# Designing a minibinder against a lactadherin-like protein

The target is a lactadherin-like protein from Montipora foliosa, possibly a single domain of it.

Target sequence: MSKPHVPYGTKRYRDREKQGDCIDWDLGMENGLIPYERITASSAYPSDQTRFGRLNDVRGSWCGHWEIANKYLQIDLQSLHVICAVSTQGHPAGHRWVKKYTLQSSIDNKRWTDYKENGLVKIFDGNNDGNTAKKNVLSNVLITRWLRFVVKDYYFEPCMRT

Starting binder: LPIYLSEEEKESIAEQANEIVQEREVTSVEEAMEIVIKVMEENLGVDLEDEDLDDSAVVNDIAQKVFLENPELINQ

Here is the predicted structure of the unmutated complex.
């Protein structure tokens, strides 16, 4: 609950995101609300495809190709959602994980912008092991349909479940 | 070439767009976005399809203000 000042029960929508209408964990990935065709990426190793990019999937993880400069995992949420928090894990076998990432978002899959806090692109601290889920709360309102996790730093290979 | 607008300019454009969205009872995110873009073009005197202009940040900021005033467009 990081939203500011306006009392609960007001007509101002942004102060009411906590009523359970916002995404605050895994984007619908773990429970299968997001079908596989809505999970895409800039690149993927053959054994580390986007179908493994779901939180708590024990079979594997998405891993971006290290040679590709712009590495991201992309989720189509299928409609506009308010995003309150996101969660990430590394590779379930260990030894590979994203250490830092940014979020990019789009309402129309055409115009993409970076998520910012305090006027600066927010660089989130990601994972430091393969299996511990790391939750990151967004302090600014984000309303979007398409969301990218853009890798900024990683250990060994840029692997992520979200 | 990025487009920069002050918070006051973004709020003014968002208010104009919101009046149209509500007057027309828009239920489509796509139509709401079209309205935002058209109001921006009229206020700025530009064609936002011009590939030299990067409108992504300001369009998304203004659209978000409109969605906050029209929550029925969210989670549809």
């Amino acid at each position: 609950m990081s939203k500011p000042h306006v009392p609960y029960g007001t007509k101002r929508y942004r102060d009411r995101e906590k009523q359970g209408d916002c995404i605050d964990w895994d984007l619908g990935m773990e429970n299968g609300l997001i079908p596989y065709e809505r999970i895409t990426a800039s690149s993927a190793y053959p054994s580390d495809q986007t179908r493994f990019g779901r939180l708590n999937d024990v079979r594997g993880s998405w891993c971006g190709h290290w040679e590709i400069a712009n590495k991201y995992l992309q989720i189509d949420l299928q409609s506009l959602h308010v995003i309150c928090a996101v969660s990430t894990q590394g590779h379930p076998a260990g030894h590979r994980w994203v250490k830092k990432y940014t979020l990019q978002s789009s309402i129309d899959n055409k115009r993409w912008t970076d998520y910012k806090e305090n006027g600066l692109v927010k660089i989130f601290d990601g994972n430091n092991d393969g299996n511990t889920a790391k939750k990151n709360v967004l302090s600014n309102v984000l309303i979007t349909r398409w969301l990218r996790f853009v890798v900024k730093d990683y250990y060994f290979e840029p692997c992520m479940r979200t | 070439l990025p487009i920069y607008l002050s918070e006051e300019e973004k709020e003014s454009i968002a208010e104009q767009a919101n009046e149209i969205v509500q007057e027309r009872e828009v239920t489509s995110v796509e139509e709401a976005m079209e309205i935002v873009i058209k109001v921006m073009e009229e206020n700025l005197g530009v064609d936002l399809e011009d590939e030299d202009l990067d409108d992504s940040a300001v369009v998304n900021d203004i659209a978000q203000k409109v969605f906050l005033e029209n929550p029925e467009l969210i989670n549809q």

Every structure and outcome here is computed rather than measured, so effects on binding are predictions.

## Trial 1: M40->L and A57->E

What happens when the binder takes M40->L in helix 2 and A57->E in helix 3? The pair is predicted to strengthen binding and becomes the current lead. A57 only grazes target T113, whereas the longer, acidic E57 forms a salt bridge with target K116. That plausibly helps, but the pose also shifts, binder Q64 loses target V141, and L40, away from the interface like M40, may contribute.

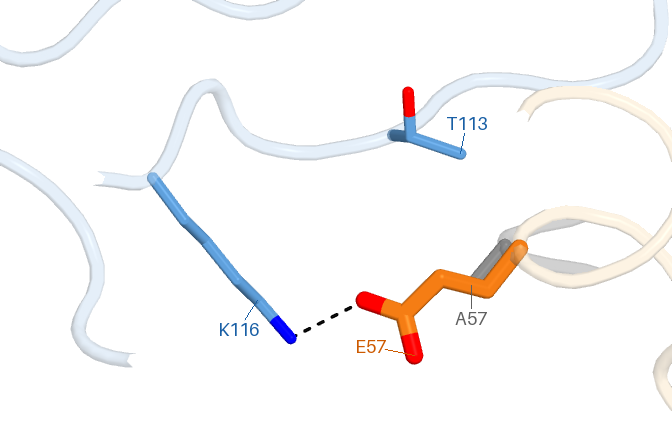
A57->E beside target T113 and K116, with the old side chain gray, the new one orange and target residues blue. Here and below, any dashes link polar atoms that lie close in one sampled model; some don't hold up in repeat predictions, and the text doesn't count them.

## Trial 2: Q64->M and F67->L

How does helix 3 respond to Q64->M and F67->L? The variant ranks lower. M64 packs against target V141, L142 and I143 but cannot make glutamine's hydrogen bond to the I143 backbone. The smaller L67 keeps target L80 and I143 but loses I107. Either loss could outweigh the added packing.

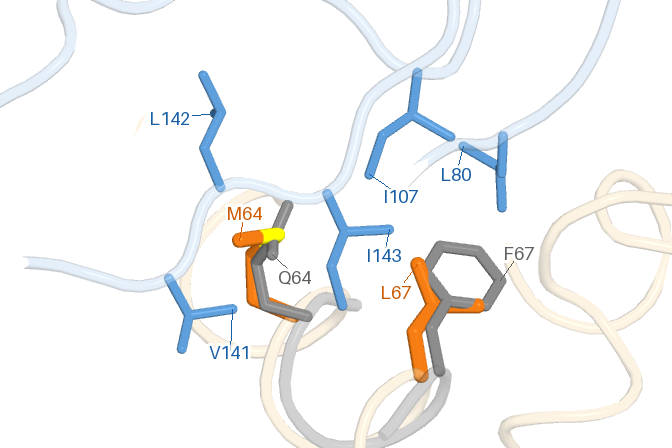
Q64->M and F67->L with target L80, I107, V141, L142 and I143.

## Trial 3: E69->D and Q76->Y

What about E69->D in helix 3 with Q76->Y at the tail's end? This is a poorer predicted binder. E69 brushes target R14, while D69 forms salt bridges with R12 and R14. Y76, like Q76, barely meets the target. The pose shifts and binder N75 gains a hydrogen bond to target S79, so the contacts leave the decline unexplained.

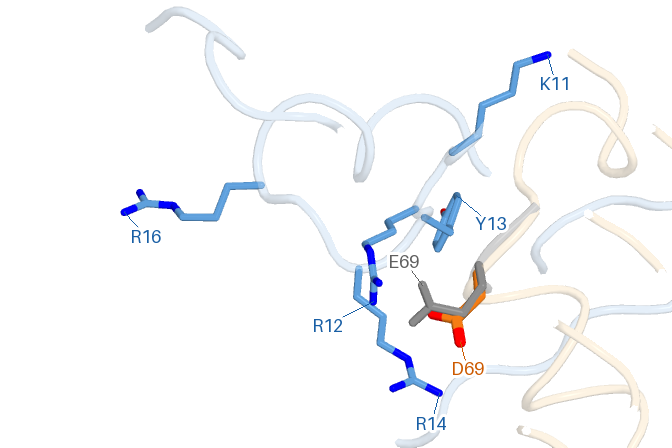
E69->D near target R12, Y13, R14 and R16.

## Trial 4: V59->Q and L68->H

Suppose helix 3 takes V59->Q and L68->H? The design ranks far lower. Q59 largely gives up valine's packing against target R111, as do binder I37, D55 and S56. H68 trades packing on target I143 for a backbone hydrogen bond with Q19. Polar side chains probably suit these spots poorly, since even arginine offers a nonpolar stem to pack against.

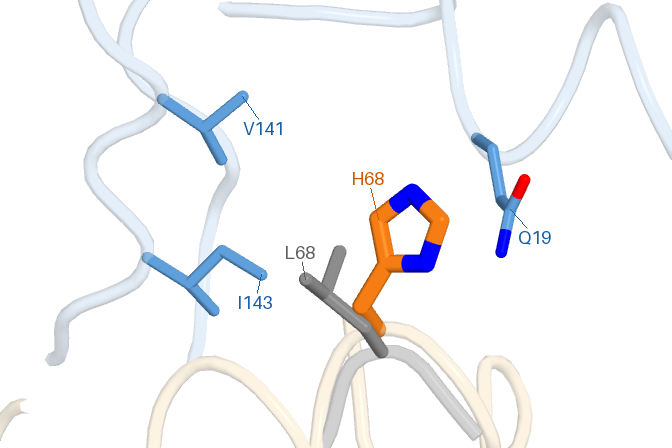
L68->H with target Q19, V141 and I143.

## Trial 5: V29->T and N75->T

What do V29->T in helix 2 and N75->T in the tail loop bring? They are predicted to weaken binding. Position 29 still packs on target L80, and position 75 keeps its backbone hydrogen bond there. The pose shifts, and binder Q64 regains its bond to the target V141 backbone. The contacts show no clear cause, though a hydroxyl beside leucine may be unfavorable.

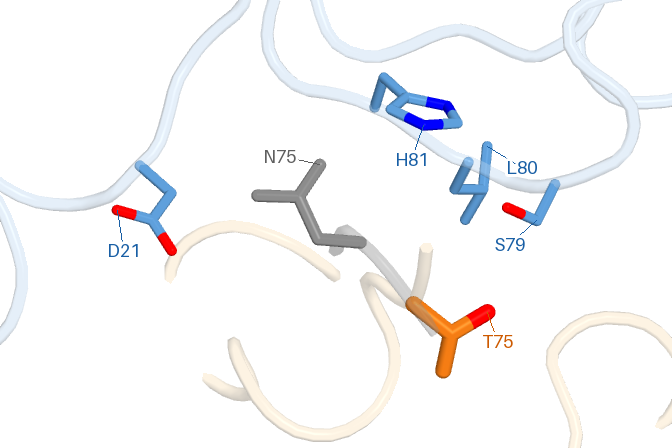
N75->T near target D21, S79, L80 and H81.

## Trial 6: A63->W and I74->F

How do A63->W in helix 3 and I74->F in the tail fare? The variant is far inferior by the score, and its placement on the target is uncertain. In the current lead, A63 skims target I107, and I74 nestles against L80, H81, V82 and I143. Either aromatic ring might be too bulky.

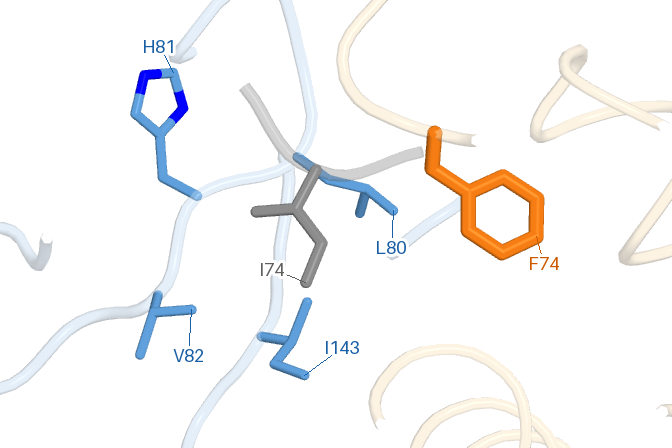
I74->F laid onto the earlier pose, with target L80, H81, V82 and I143.

## Trial 7: E23->S and L73->F

What follows from E23->S in helix 1 and L73->F in the tail? The result is a better predicted binder, and both replacements join the current lead. Position 23 has no lasting target contact either way, and F73 only grazes target L80, as L73 does. The contacts do not explain the gain.

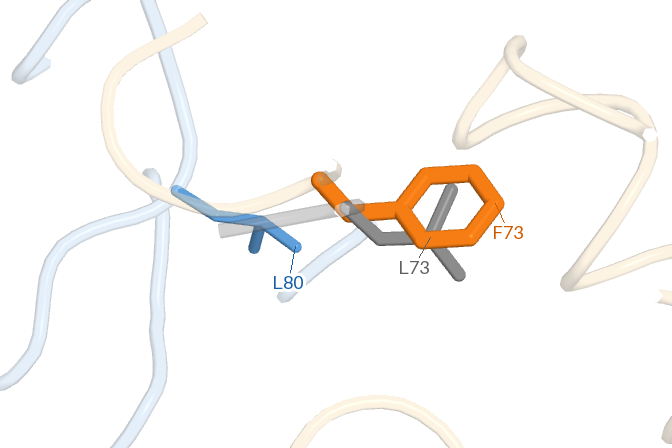
L73->F beside target L80.

## Trial 8: F67->H and E69->D

What if helix 3 carries F67->H and E69->D? Predicted binding weakens sharply, and no reliable pose emerges. F67 spans target L80, I107 and I143, a hydrophobic patch that probably suits the smaller, more polar histidine poorly. E69 lies near the like-charged target E17, and aspartate keeps that charge.

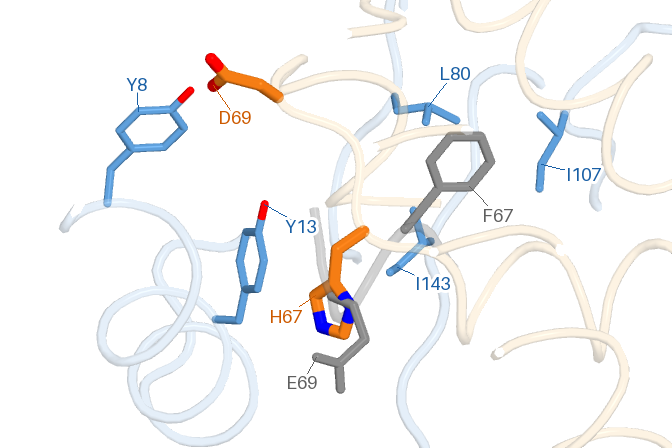
F67->H and E69->D laid onto the earlier pose, with target Y8, Y13, L80, I107 and I143.

## Trial 9: S56->T and N75->Q

Where do S56->T in helix 3 and N75->Q in the tail take the design? It ranks about the same, so the current lead stays. T56 packs on target R111 as serine does. Q75 keeps the backbone bond with target L80, adding a hydrogen bond to S79 and packing on H81. Binder L68 gains target Y13, but D55 loses its packing on R111, so the changes may cancel.

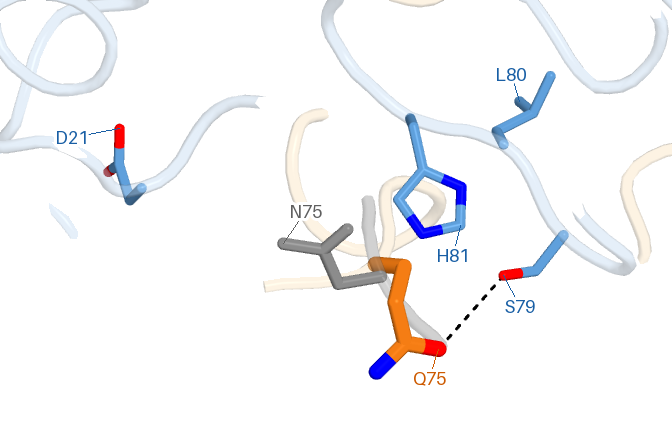
N75->Q with target D21, S79, L80 and H81.

## Trial 10: N60->Q and P71->K

What comes of N60->Q in helix 3 and P71->K in the tail? The pair ranks much lower. Q60 leaves target T113 for L142 and the I143 backbone. K71 reaches target C22 and the D21 backbone, where proline has no steady partner. The binder sits differently, so these contacts belong to another arrangement, perhaps encouraged by losing proline's rigidity.

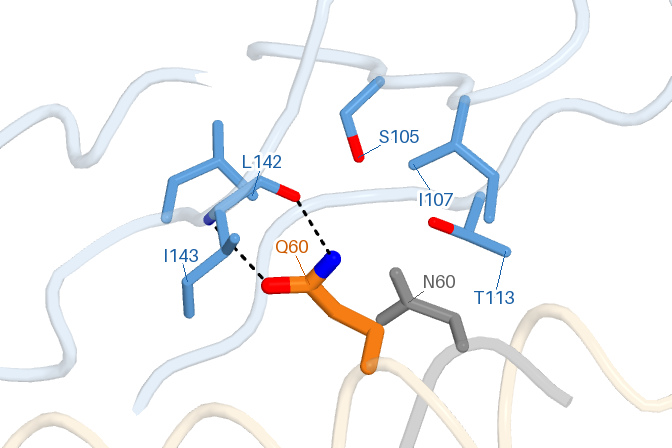
N60->Q among target S105, I107, T113, L142 and I143.

## Trial 11: S56->F and N70->T

How does the binder take S56->F in helix 3 and N70->T in the tail? It becomes a much poorer predicted binder, with no dependable pose. S56 lies against target R111, where a phenyl ring may not fit. N70 has no steady target contact, though replacing it could disturb the loop.

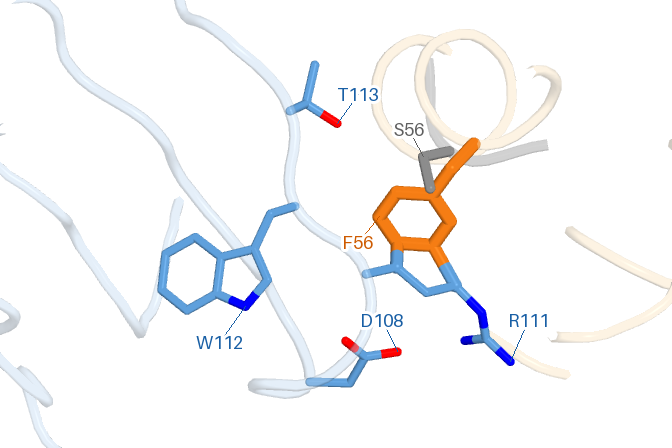
S56->F with target D108, R111, W112 and T113.

## Trial 12: N60->R and E69->D

What is the effect of N60->R and E69->D in helix 3? Predicted binding is essentially unchanged, and neither is kept. R60 retains target T113, adds packing on I107, and hydrogen-bonds to S105 and the I143 backbone. D69 forms a salt bridge with target R12, and binder Q64 regains target V141. Binder F67 loses target I143, however, which may offset these gains.

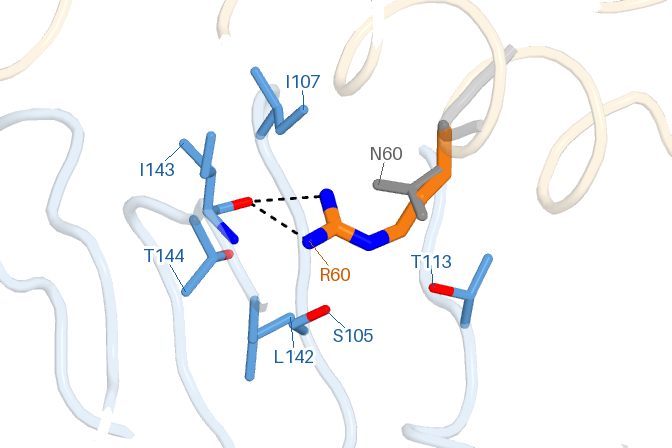
N60->R among target S105, I107, T113, L142 and I143.

## Trial 13: Q22->F and N60->K

And Q22->F in helix 1 with N60->K in helix 3? This variant ranks far lower. Position 22 stays clear of the target. K60 packs on target I107 and T113 without arginine's hydrogen bonds. The pose shifts, binder Q64 bonds to the target V141 backbone, and F67 again loses I143. Lysine may compensate less well than arginine, though F22 could also be responsible.

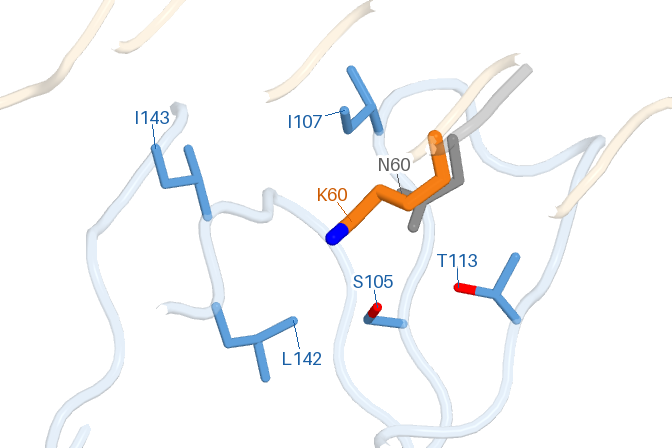
N60->K among target S105, I107, T113, L142 and I143.

## Trial 14: E72->N and I74->M

What do E72->N and I74->M do in the tail? The design is inferior by the score. Position 72 makes no steady contact either way. M74 keeps isoleucine's partners, target H81, V82 and I143, and adds L80 as the pose shifts. Branched isoleucine may hold the tail more firmly than flexible methionine.

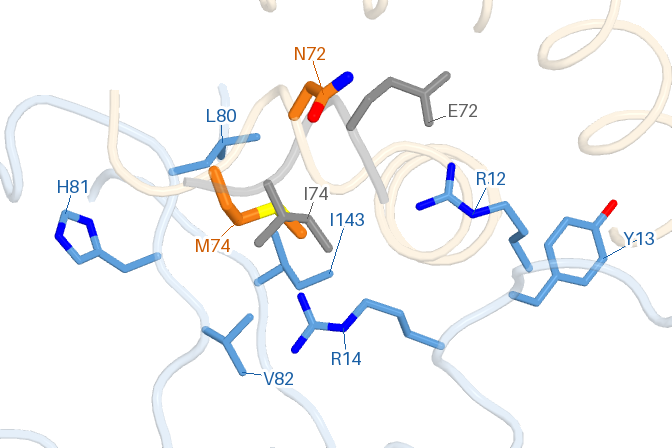
E72->N and I74->M with target R12, Y13, R14, L80, H81, V82 and I143.

## Trial 15: K38->S and V39->T

How about K38->S and V39->T in helix 2? The variant ranks higher and becomes the current lead. Neither position steadily touches the target, before or after. Any benefit is presumably indirect, perhaps through how the helix sits within the binder.

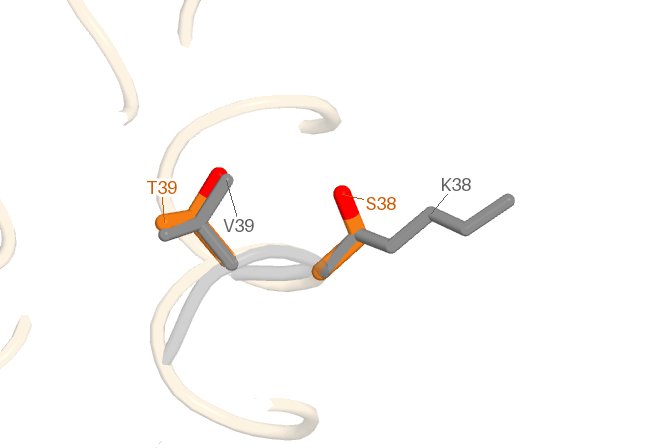
K38->S and V39->T, with the old binder laid onto the new pose and no target residue close enough to draw.

## Trial 16: V36->L and S56->D

What results from V36->L in helix 2 and S56->D in helix 3? The ranking holds about level, and the current lead stands. Position 36 stays off the interface. D56 keeps serine's packing on target R111 and adds a hydrogen bond to the W112 backbone, suggesting that a small acidic residue is tolerated here.

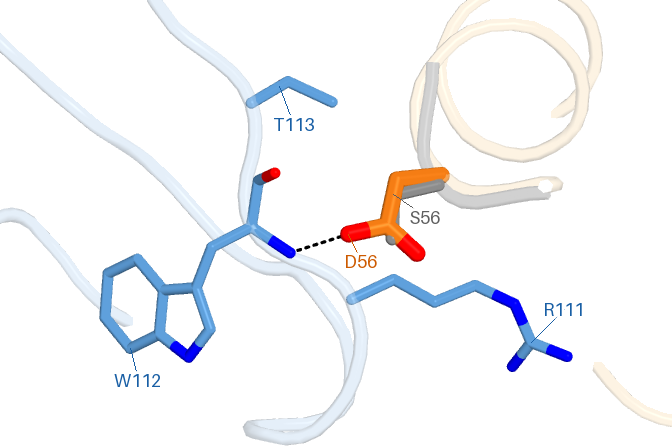
S56->D with target R111, W112 and T113.

## What the predictions favor

The best design comes from trial 15 and ranks far above the start, with a confidently predicted interface. It carries E23->S, K38->S, V39->T, M40->L, A57->E and L73->F.

Final binder: LPIYLSEEEKESIAEQANEIVQSREVTSVEEAMEIVISTLEENLGVDLEDEDLDDSEVVNDIAQKVFLENPEFINQ

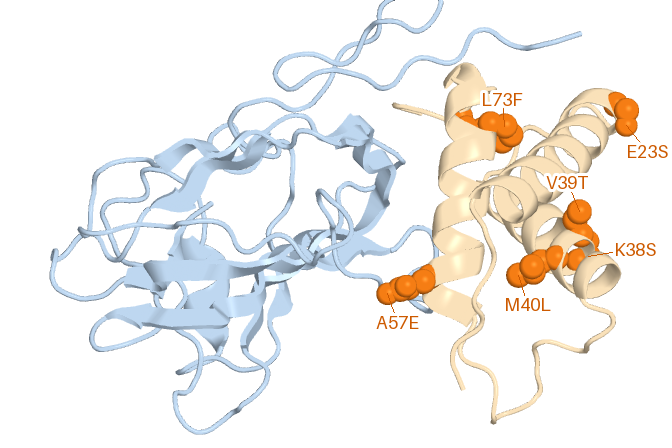
The final complex, with the target pale blue, the binder pale orange and side chains that differ from the start as orange spheres.

Because replacements come in pairs, the lesson at any one position is an inference. The predictions favor hydrophobic cover for target L80, V82, I107 and I143, supplied by binder V29, M33, F67, L68 and I74, with an aromatic ring at 67 and a branched side chain at 74. Around target R111, they favor nonpolar I37 and V59, a salt bridge from D55, and a small residue at 56.

Polar contacts complete the interface. Binder E57 pairs with target K116, N60 hydrogen-bonds to target T113, and Q64 to the target I143 backbone. Binder N75 bonds with the target L80 backbone and H81. Arginine at 60 and glutamine at 75 appear tolerated.

The predictions argue against polar replacements at binder positions 29, 59, 67 and 68, and against bulky rings at 56, 63 and 74. Extra contacts alone do not reliably raise the rank, while positions away from the target can matter.